User: The target is a DNA polymerase beta-like N-terminal domain-containing protein from Candidatus Staskawiczbacteria bacterium: MLNKKIVKILYGIEELLKIKGVPFKPSAYHKAALSLENLEQDVSFIYEKDGLKGLEKISGVGKSIAKKIEEYMKKGRINYYEN

The starting nanobody, numbered sequentially along its chain, is: EVQLVESGGGLVQAGGSLRLSCAASGFTFSPLRMYWYRQAPGKEREWVAAIFRSRSAYYADSVKGRFTISRDNSKNTVYLQMNSLKPEDTAVYYCNVLVRISKRDAEQYWGQGTQVTVSS

Backbone model:
């Protein structure tokens, strides 16, 4: 299930943001990761059906995190360059 | 058993063309997405192109306008047409497919790769 792979990436981003001292964003990534862990189905099915709007319905997944999940769907990886 | 069979690699002079193929089999459902990646010696594997089941296609900036990804859903096969090849395109090219394996689960599978060598 891709959910586990994406969850690991989201926790990795959370850790990086904490190291950099960025306020507030780490908890958003943490909430999104927990929600993906608890999904009953592979997140790729949600994306195939409803795109970004479908992803944003996942608890803790706003526009920014939904775009990163979409990047994973397109590239099989997420690049984070804010550091 | 899931199988990915890549073909079409080889040696070509700069400016030439190659067409890669990757046939996927052993699935109950047609692949959701199909990808090409490449890895040059001493470098990290990089994404090249993706094609969705809808046939929407996406490309890395380094290959836009030169490479075209396509798929034949009846054969579960993805193609990469590579035109105007450069020595910098020299790499092992890997296909990757995302396949639904159940009502709730999908999985990615990797090919073994095919060598593309572009001589100057």
């Amino acid at each position: 299930m891709l959910n586990k792979k994406i969850v690991k990436i989201l926790y990795g981003i959370e850790e990086l943001l904490k190291i950099k001292g960025v306020p507030f964003k780490p908890s958003a990534y943490h909430k999104a990761a927990l929600s993906l862990e608890n999904l009953e189905q592979d997140v790729s099915f949600i994306y195939e059906k409803d795109g970004l709007k479908g992803l944003e319905k996942i608890s803790g997944v706003g526009k920014s995190i939904a775009k990163k999940i979409e990047e994973y769907m397109k590239k099989g990886r997420i690049n984070y360059y804010e550091n | 058993e899931v199988q990915l069979v890549e073909s079409g690699g080889g040696l070509v002079q700069a400016g030439g063309s190659l067409r890669l193929s990757c046939a996927a089999s052993g699935f109950t459902f047609s692949p959701l997405r199909m990808y090409w990646y490449r890895q040059a010696p001493g470098k990290e594997r990089e994404w090249v192109a993706a094609i969705f089941r809808s046939r929407s296609a996406y490309y890395a900036d380094s290959v836009k306008g030169r490479f075209t990804i396509s798929r034949d859903n009846s054969k579960n096969t993805v193609y990469l047409q590579m035109n105007s090849l450069k020595p910098e395109d020299t790499a092992v090219y890997y296909c990757n497919v995302l396949v639904r394996i159940s009502k709730r689960d999908a999985e990615q599978y990797w090919g073994q790769g095919t060598q593309v060598t572009v001589s100057s």

All structures and effects here come from computational prediction, and none has been confirmed by experiment.

What does Leu32Ser do in the binder's CDR1?

Expert: This variant is predicted to bind much more weakly. Leu32 rests against the target's Phe45, and with serine the model finds no reliable binding arrangement. A small polar side chain probably cannot replace that hydrophobic contact.

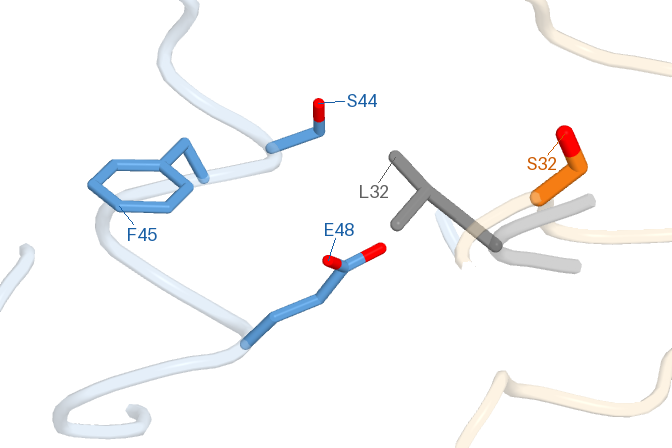
Leu32Ser near the target's Ser44, Phe45 and Glu48, with the old side chain gray, the new one orange and target residues blue, as in all close-ups. Only one of the repeated predictions is pictured each time, with dashes for its possible hydrogen bonds; the text follows the consensus of the predictions, so the two can differ.

User: What about Leu32Thr/Tyr58Trp/Gln108Val?

Expert: Binding becomes far less likely, by the model. The original residues touch the target's Phe45, Lys74 and Leu2, respectively. All three CDRs change at once and the complex becomes uncertain, so no single substitution can be blamed.

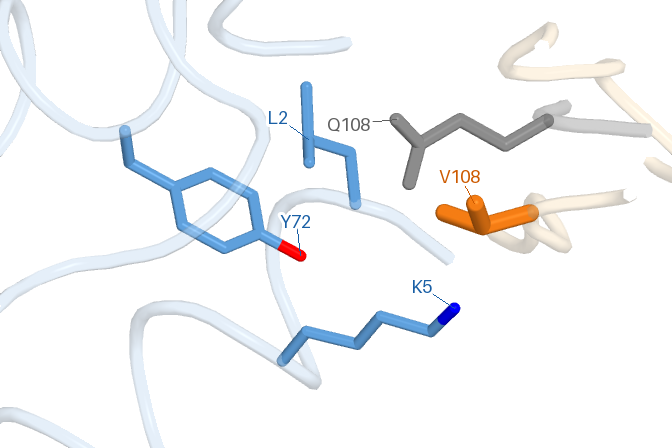
Gln108Val with the target's Leu2, Lys5 and Tyr72.

User: And Leu32Phe/Tyr58Gln/Arg100Lys?

Expert: Predicted binding is much weaker, with no dependable placement. Leu32 and Arg100 both lean on the target's Phe45, while Tyr58 meets its Lys74. Phenylalanine stays hydrophobic and lysine stays positive, but their altered shapes, or the loss of the ring at 58, may spoil the fit.

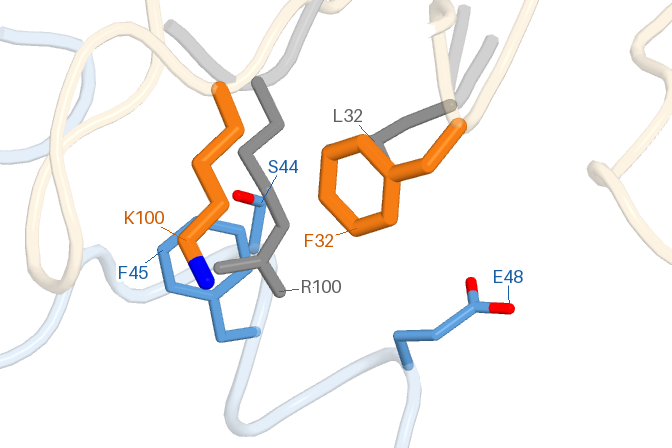
Leu32Phe and Arg100Lys beside the target's Ser44, Phe45 and Glu48.

User: How does Ser102Tyr/Asp105Glu/Gln108Trp fare in CDR3?

Expert: It is less likely to bind, by the model. Ser102 and Asp105 only graze the target, whereas Gln108 lies against the target's Leu2. Every replacement is larger, so crowding is plausible, but the new arrangement is too uncertain to show it.

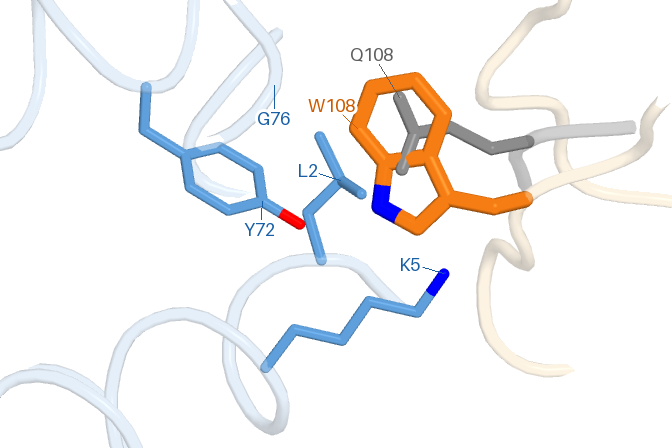
Gln108Trp overlaid on the earlier pose, with the target's Leu2, Lys5, Tyr72 and Gly76.

User: What happens with Asp105Phe alone?

Expert: The model predicts weaker binding. Asp105 only brushes the target's Met1, Asp42 and Phe45. A ring might seem suited to the hydrophobic members of that group, yet no convincing complex forms. These light contacts do not explain the loss.

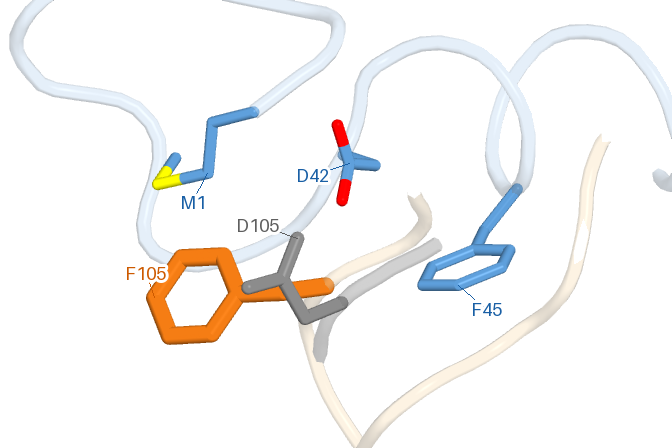
Asp105Phe near the target's Met1, Asp42 and Phe45.

User: What about Arg100Trp/Arg104Tyr/Glu107Leu?

Expert: That variant is predicted to bind far more weakly. Arg100 touches the target's Phe45, Arg104 meets its Gln41 and makes a backbone hydrogen bond with Asp42, and Glu107 hydrogen-bonds to its Met1 backbone. Exchanging these charged residues for bulky neutral ones may disturb CDR3, though the new contacts cannot be resolved.

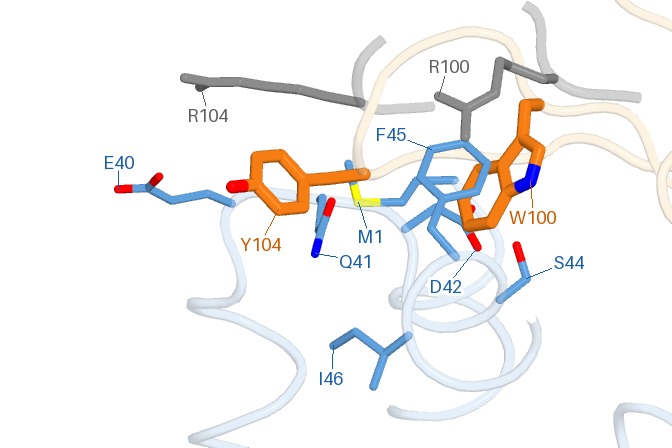
Arg104Tyr and Arg100Trp overlaid on the earlier pose, near the target's Met1, Gln41, Asp42 and Phe45.

User: And Leu32Val/Arg100Pro/Ser102Asn?

Expert: Predicted binding weakens, and the nanobody has no clear placement. All three original residues border the target's Phe45, Ser102 only faintly. Valine has less reach than leucine and proline restricts the loop's backbone, so either could undermine that patch.

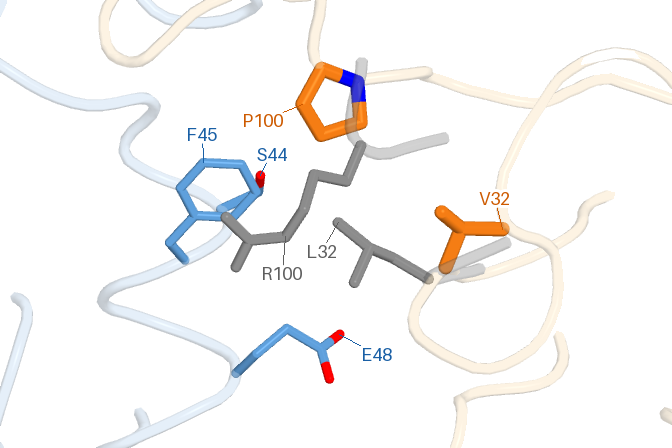
Leu32Val and Arg100Pro overlaid on the earlier pose, with the target's Ser44, Phe45 and Glu48.

User: What does Arg33Gly/Tyr35His/Arg104Ile do?

Expert: By the model, it is much less likely to bind. Arg33 forms a salt bridge with the target's Glu48, and both it and Tyr35 hydrogen-bond to the Met73 backbone. Tyr35 also lies along the target's Lys74 and Lys75, while Arg104 contacts Gln41 and Asp42. No trustworthy complex remains to show which change matters.

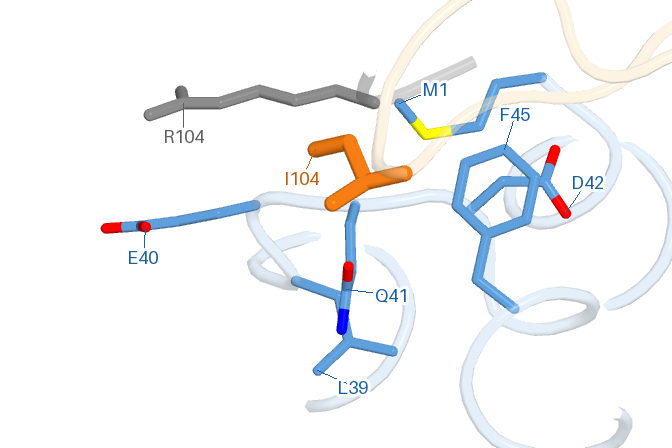
Arg104Ile overlaid on the earlier pose, near the target's Met1, Gln41, Asp42 and Phe45.

User: How about Ser54Asn/Arg100Met/Arg104Asp?

Expert: This variant is predicted to bind more tightly and becomes the best design so far. The nanobody shifts, and Asp104 forms a salt bridge with the target's Lys4. Met100 leaves Phe45 to graze the target's Met1 and Leu2, and Asn54 comes just within reach of its Glu48.

Elsewhere, the binder's Leu32 and Ala106 also leave Phe45, and Lys103 replaces Glu107 in hydrogen bonding to the Met1 backbone. Pairing an acid with Lys4 plausibly helps, but the gain belongs to the whole set.

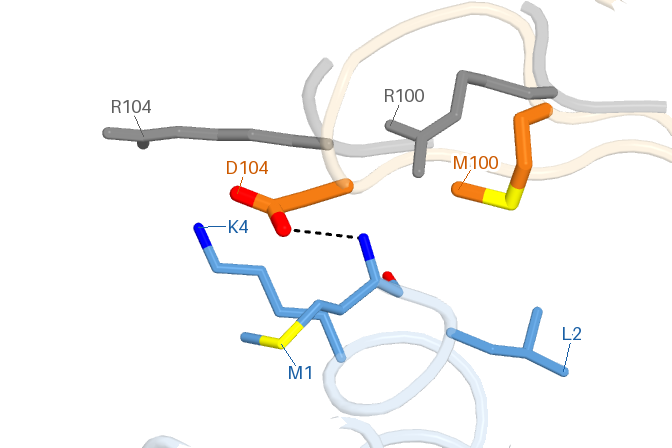
Arg104Asp and Arg100Met with the target's Met1, Leu2 and Lys4, the old binder overlaid on the new pose.

User: From that design, what does Phe52Met/Ile101Thr/Gln108His do?

Expert: Binding is predicted to be much weaker. Phe52 in CDR2 sits against the target's Tyr47, Glu48 and Met73, Gln108 hydrogen-bonds to its Gly76 backbone, and Ile101 has no lasting target contact. The model cannot settle on a complex, leaving the cause open.

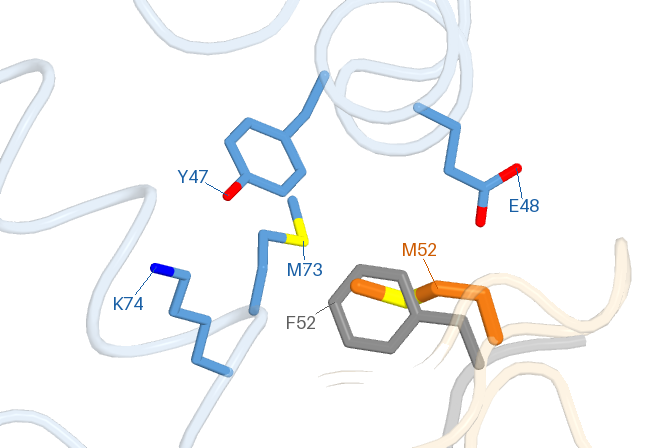
Phe52Met among the target's Tyr47, Glu48, Met73 and Lys74.

User: And Lys103Arg/Asp104Arg/Gln108Arg?

Expert: The model makes binding far less likely and offers no reliable arrangement. The original residues engage the target's Met1, Lys4 and Gly76, respectively. Arginine at 104 removes the acidic partner of Lys4, and the added positive charge may be repelled by this lysine-rich surface.

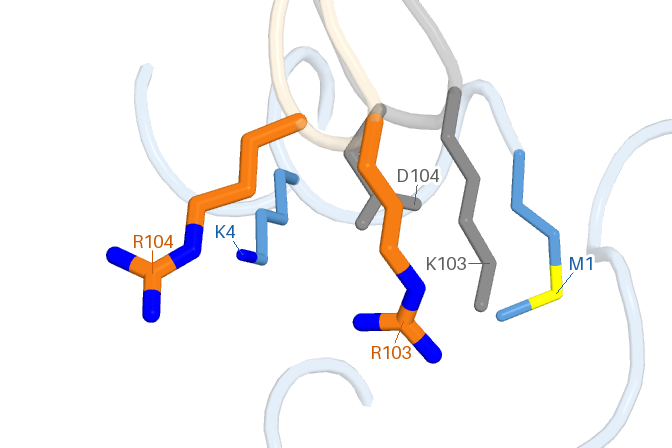
Asp104Arg and Lys103Arg overlaid on the earlier pose, with the target's Met1 and Lys4.

User: What about Phe52Leu/Arg53Ser/Leu98Val?

Expert: It is predicted to bind much more weakly. Each side chain shrinks: Phe52 beside the target's Tyr47, Glu48 and Met73, Leu98 beside its Leu2, and Arg53, which has no stable contact here. Lost packing could be responsible, but the complex is too poorly defined to tell.

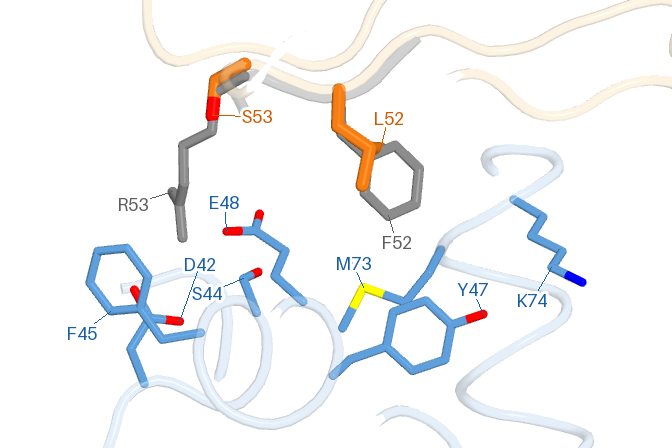
Phe52Leu and Arg53Ser overlaid on the earlier pose, near the target's Tyr47, Glu48 and Met73.

User: How does Arg33Ala/Phe52Met/Gln108His compare?

Expert: It is predicted to bind much more tightly, making it the best design so far. His108 keeps the hydrogen bond to the target's Gly76 backbone and adds packing and a hydrogen bond with its Tyr72, as suits a polar ring. Met52 retains the Met73 contact, while Ala33 gives up arginine's links to Ser44, Glu48 and Met73.

The binder's Arg53 now hydrogen-bonds to the target's Ser44, Leu32 reaches Leu2, and Leu98 meets Tyr72. Met52 and His108 fared badly alongside Ile101Thr, so context matters: removing Arg33 may make room, or keeping Ile101 may support the loop.

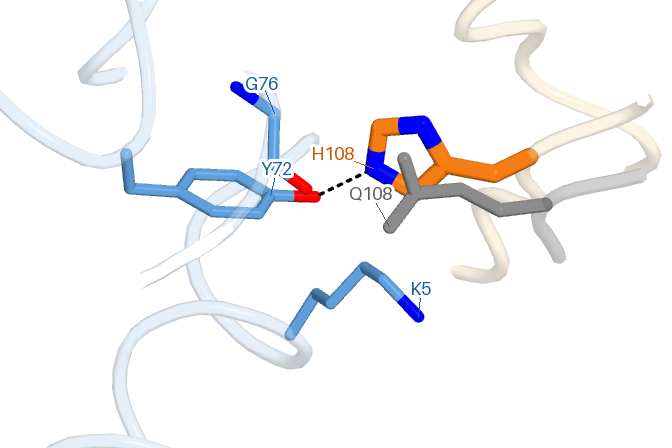
Gln108His with the target's Lys5, Tyr72 and Gly76.

User: Building on that, what about Asn54Ser/Met100Arg/Lys103Arg?

Expert: Predicted binding falls sharply. Asn54 hydrogen-bonds to the target's Glu48 backbone, but the shorter serine hardly reaches that residue. Arg100 loses methionine's packing against the target's Met1, and Arg103 loses the backbone hydrogen bond there. The binder's Leu32, Met52 and Arg53 also lose contacts, and new ones from Ser56 to Glu48 and Asp104 to Lys8 apparently cannot compensate.

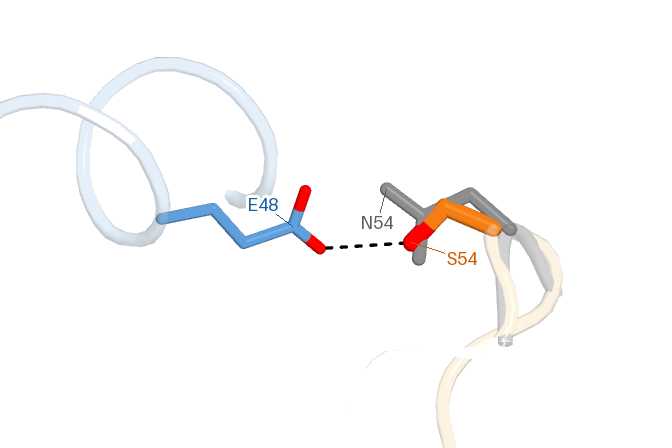
Asn54Ser beside the target's Glu48, the old binder overlaid on the new pose.

User: What does Tyr58Arg do by itself?

Expert: It leaves the nanobody far less likely to bind, by the model, and without a credible placement. Tyr58 in CDR2 lies against the target's Lys74. An aromatic ring can cradle lysine's hydrocarbon chain, whereas arginine probably brings like charges together.

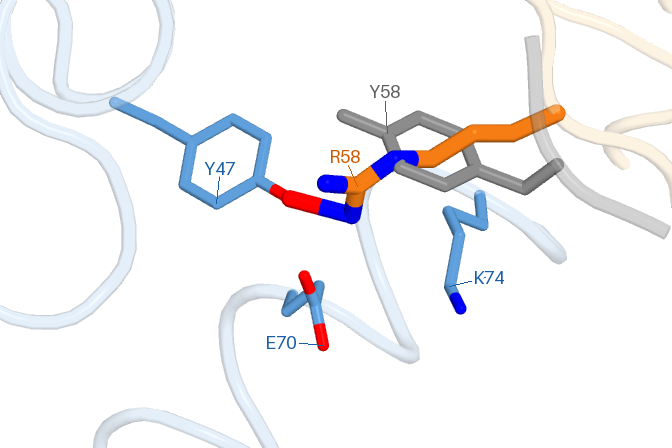
Tyr58Arg near the target's Tyr47, Glu70 and Lys74.

User: And Asn54Asp/Tyr58Phe/Asp104Gly?

Expert: Much weaker binding is predicted, with the complex again unresolved. Asp54 would put a negative charge by the target's Glu48, Phe58 lacks tyrosine's hydroxyl near Lys74, and Gly104 has no side chain to engage Met1 or Lys4. Any of these could contribute.

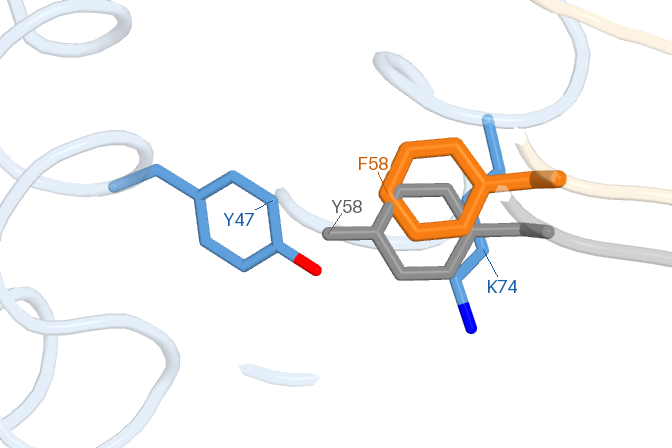
Tyr58Phe with the target's Tyr47 and Lys74.

User: What about Lys103Arg alone?

Expert: Predicted binding is essentially unchanged, and the best design so far keeps lysine. Both residues hydrogen-bond to the target's Met1 backbone through their own backbone, which needs no particular side chain. This suggests that the loss with Asn54Ser/Met100Arg/Lys103Arg depends on its other substitutions.

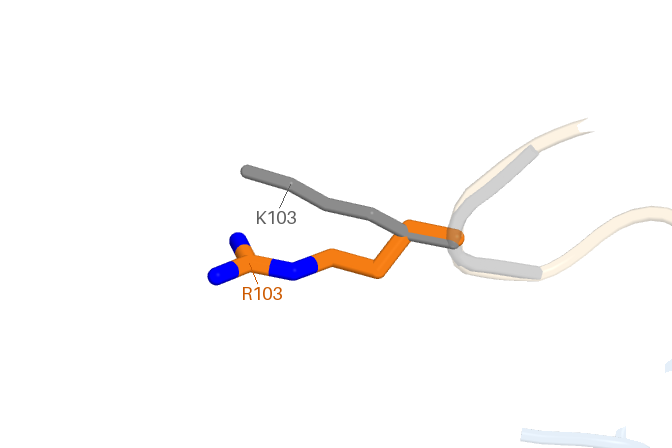
Lys103Arg, with no target residue close enough to draw.

User: How does Leu32Ile fare?

Expert: This variant is predicted to bind more tightly and is now the best design so far. Both side chains nestle against the target's Leu2, so the contacts alone do not explain the gain. Isoleucine's branching may fit this hydrophobic spot better. The earlier substitutions at 32 were made when it faced Phe45, a different setting.

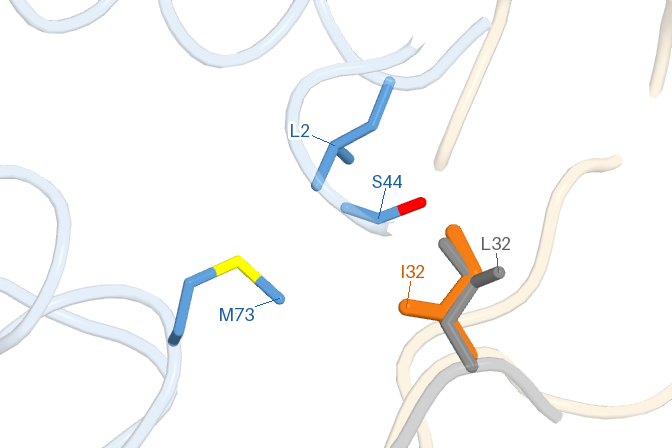
Leu32Ile near the target's Leu2, Ser44 and Met73.

User: And Arg53Lys?

Expert: The model predicts weaker binding, so arginine stays. Arg53 hydrogen-bonds to the target's Ser44, lies against Phe45 and forms a salt bridge with Glu48. Lys53 offers only a backbone hydrogen bond to Glu48. The binder's Met52 and Asn54 gain contacts with that glutamate, but Ala50 loses the target's Lys74 and Tyr58 loses its Tyr47. Arginine's broad, flat tip seems to matter beyond its charge.

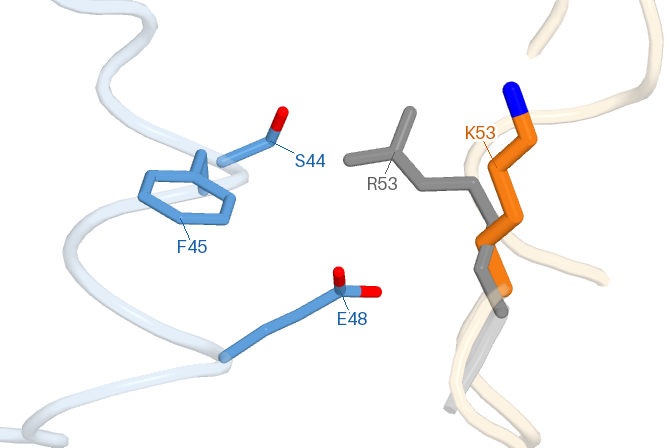
Arg53Lys with the target's Ser44, Phe45 and Glu48.

User: Which design is best overall?

Expert: It carries Leu32Ile/Arg33Ala/Phe52Met/Ser54Asn/Arg100Met/Arg104Asp/Gln108His, has a confidently modelled interface and is predicted to bind much more tightly than the start.

Its sequence is: EVQLVESGGGLVQAGGSLRLSCAASGFTFSPIAMYWYRQAPGKEREWVAAIMRNRSAYYADSVKGRFTISRDNSKNTVYLQMNSLKPEDTAVYYCNVLVMISKDDAEHYWGQGTQVTVSS

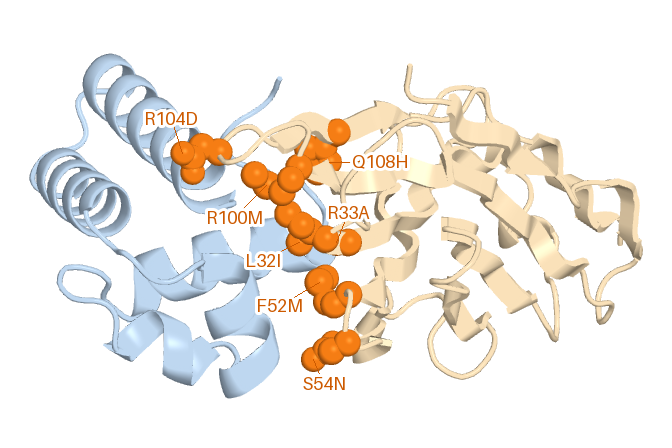
The final complex, with the target pale blue, the binder pale orange and side chains that differ from the start as orange spheres.

User: What does this target want from a binder?

Expert: The predictions favor aromatic residues along the target's Met73 to Lys75. The binder's Tyr35, Tyr37 and Trp47 hydrogen-bond to that backbone, and Tyr58 covers the target's Tyr47 and Lys74. At the target's Ser44, Phe45 and Glu48, they favor arginine at binder position 53, with a neutral Asn54 beside it.

Hydrophobic side chains suit the target's Met1, Leu2 and Met73, supplied by the binder's Met100, Ile32, Leu98 and Met52. Asp104 sits by the target's Lys4, His108 engages its Tyr72 and Gly76, and a small Ala33 accompanies this arrangement. Apart from isoleucine at 32, the new residues are supported only in combination.

Position 103 accepts lysine or arginine. The predictions argue against lysine at 53, arginine at 58 and, less directly, added positive charge in CDR3 near the target's N-terminus.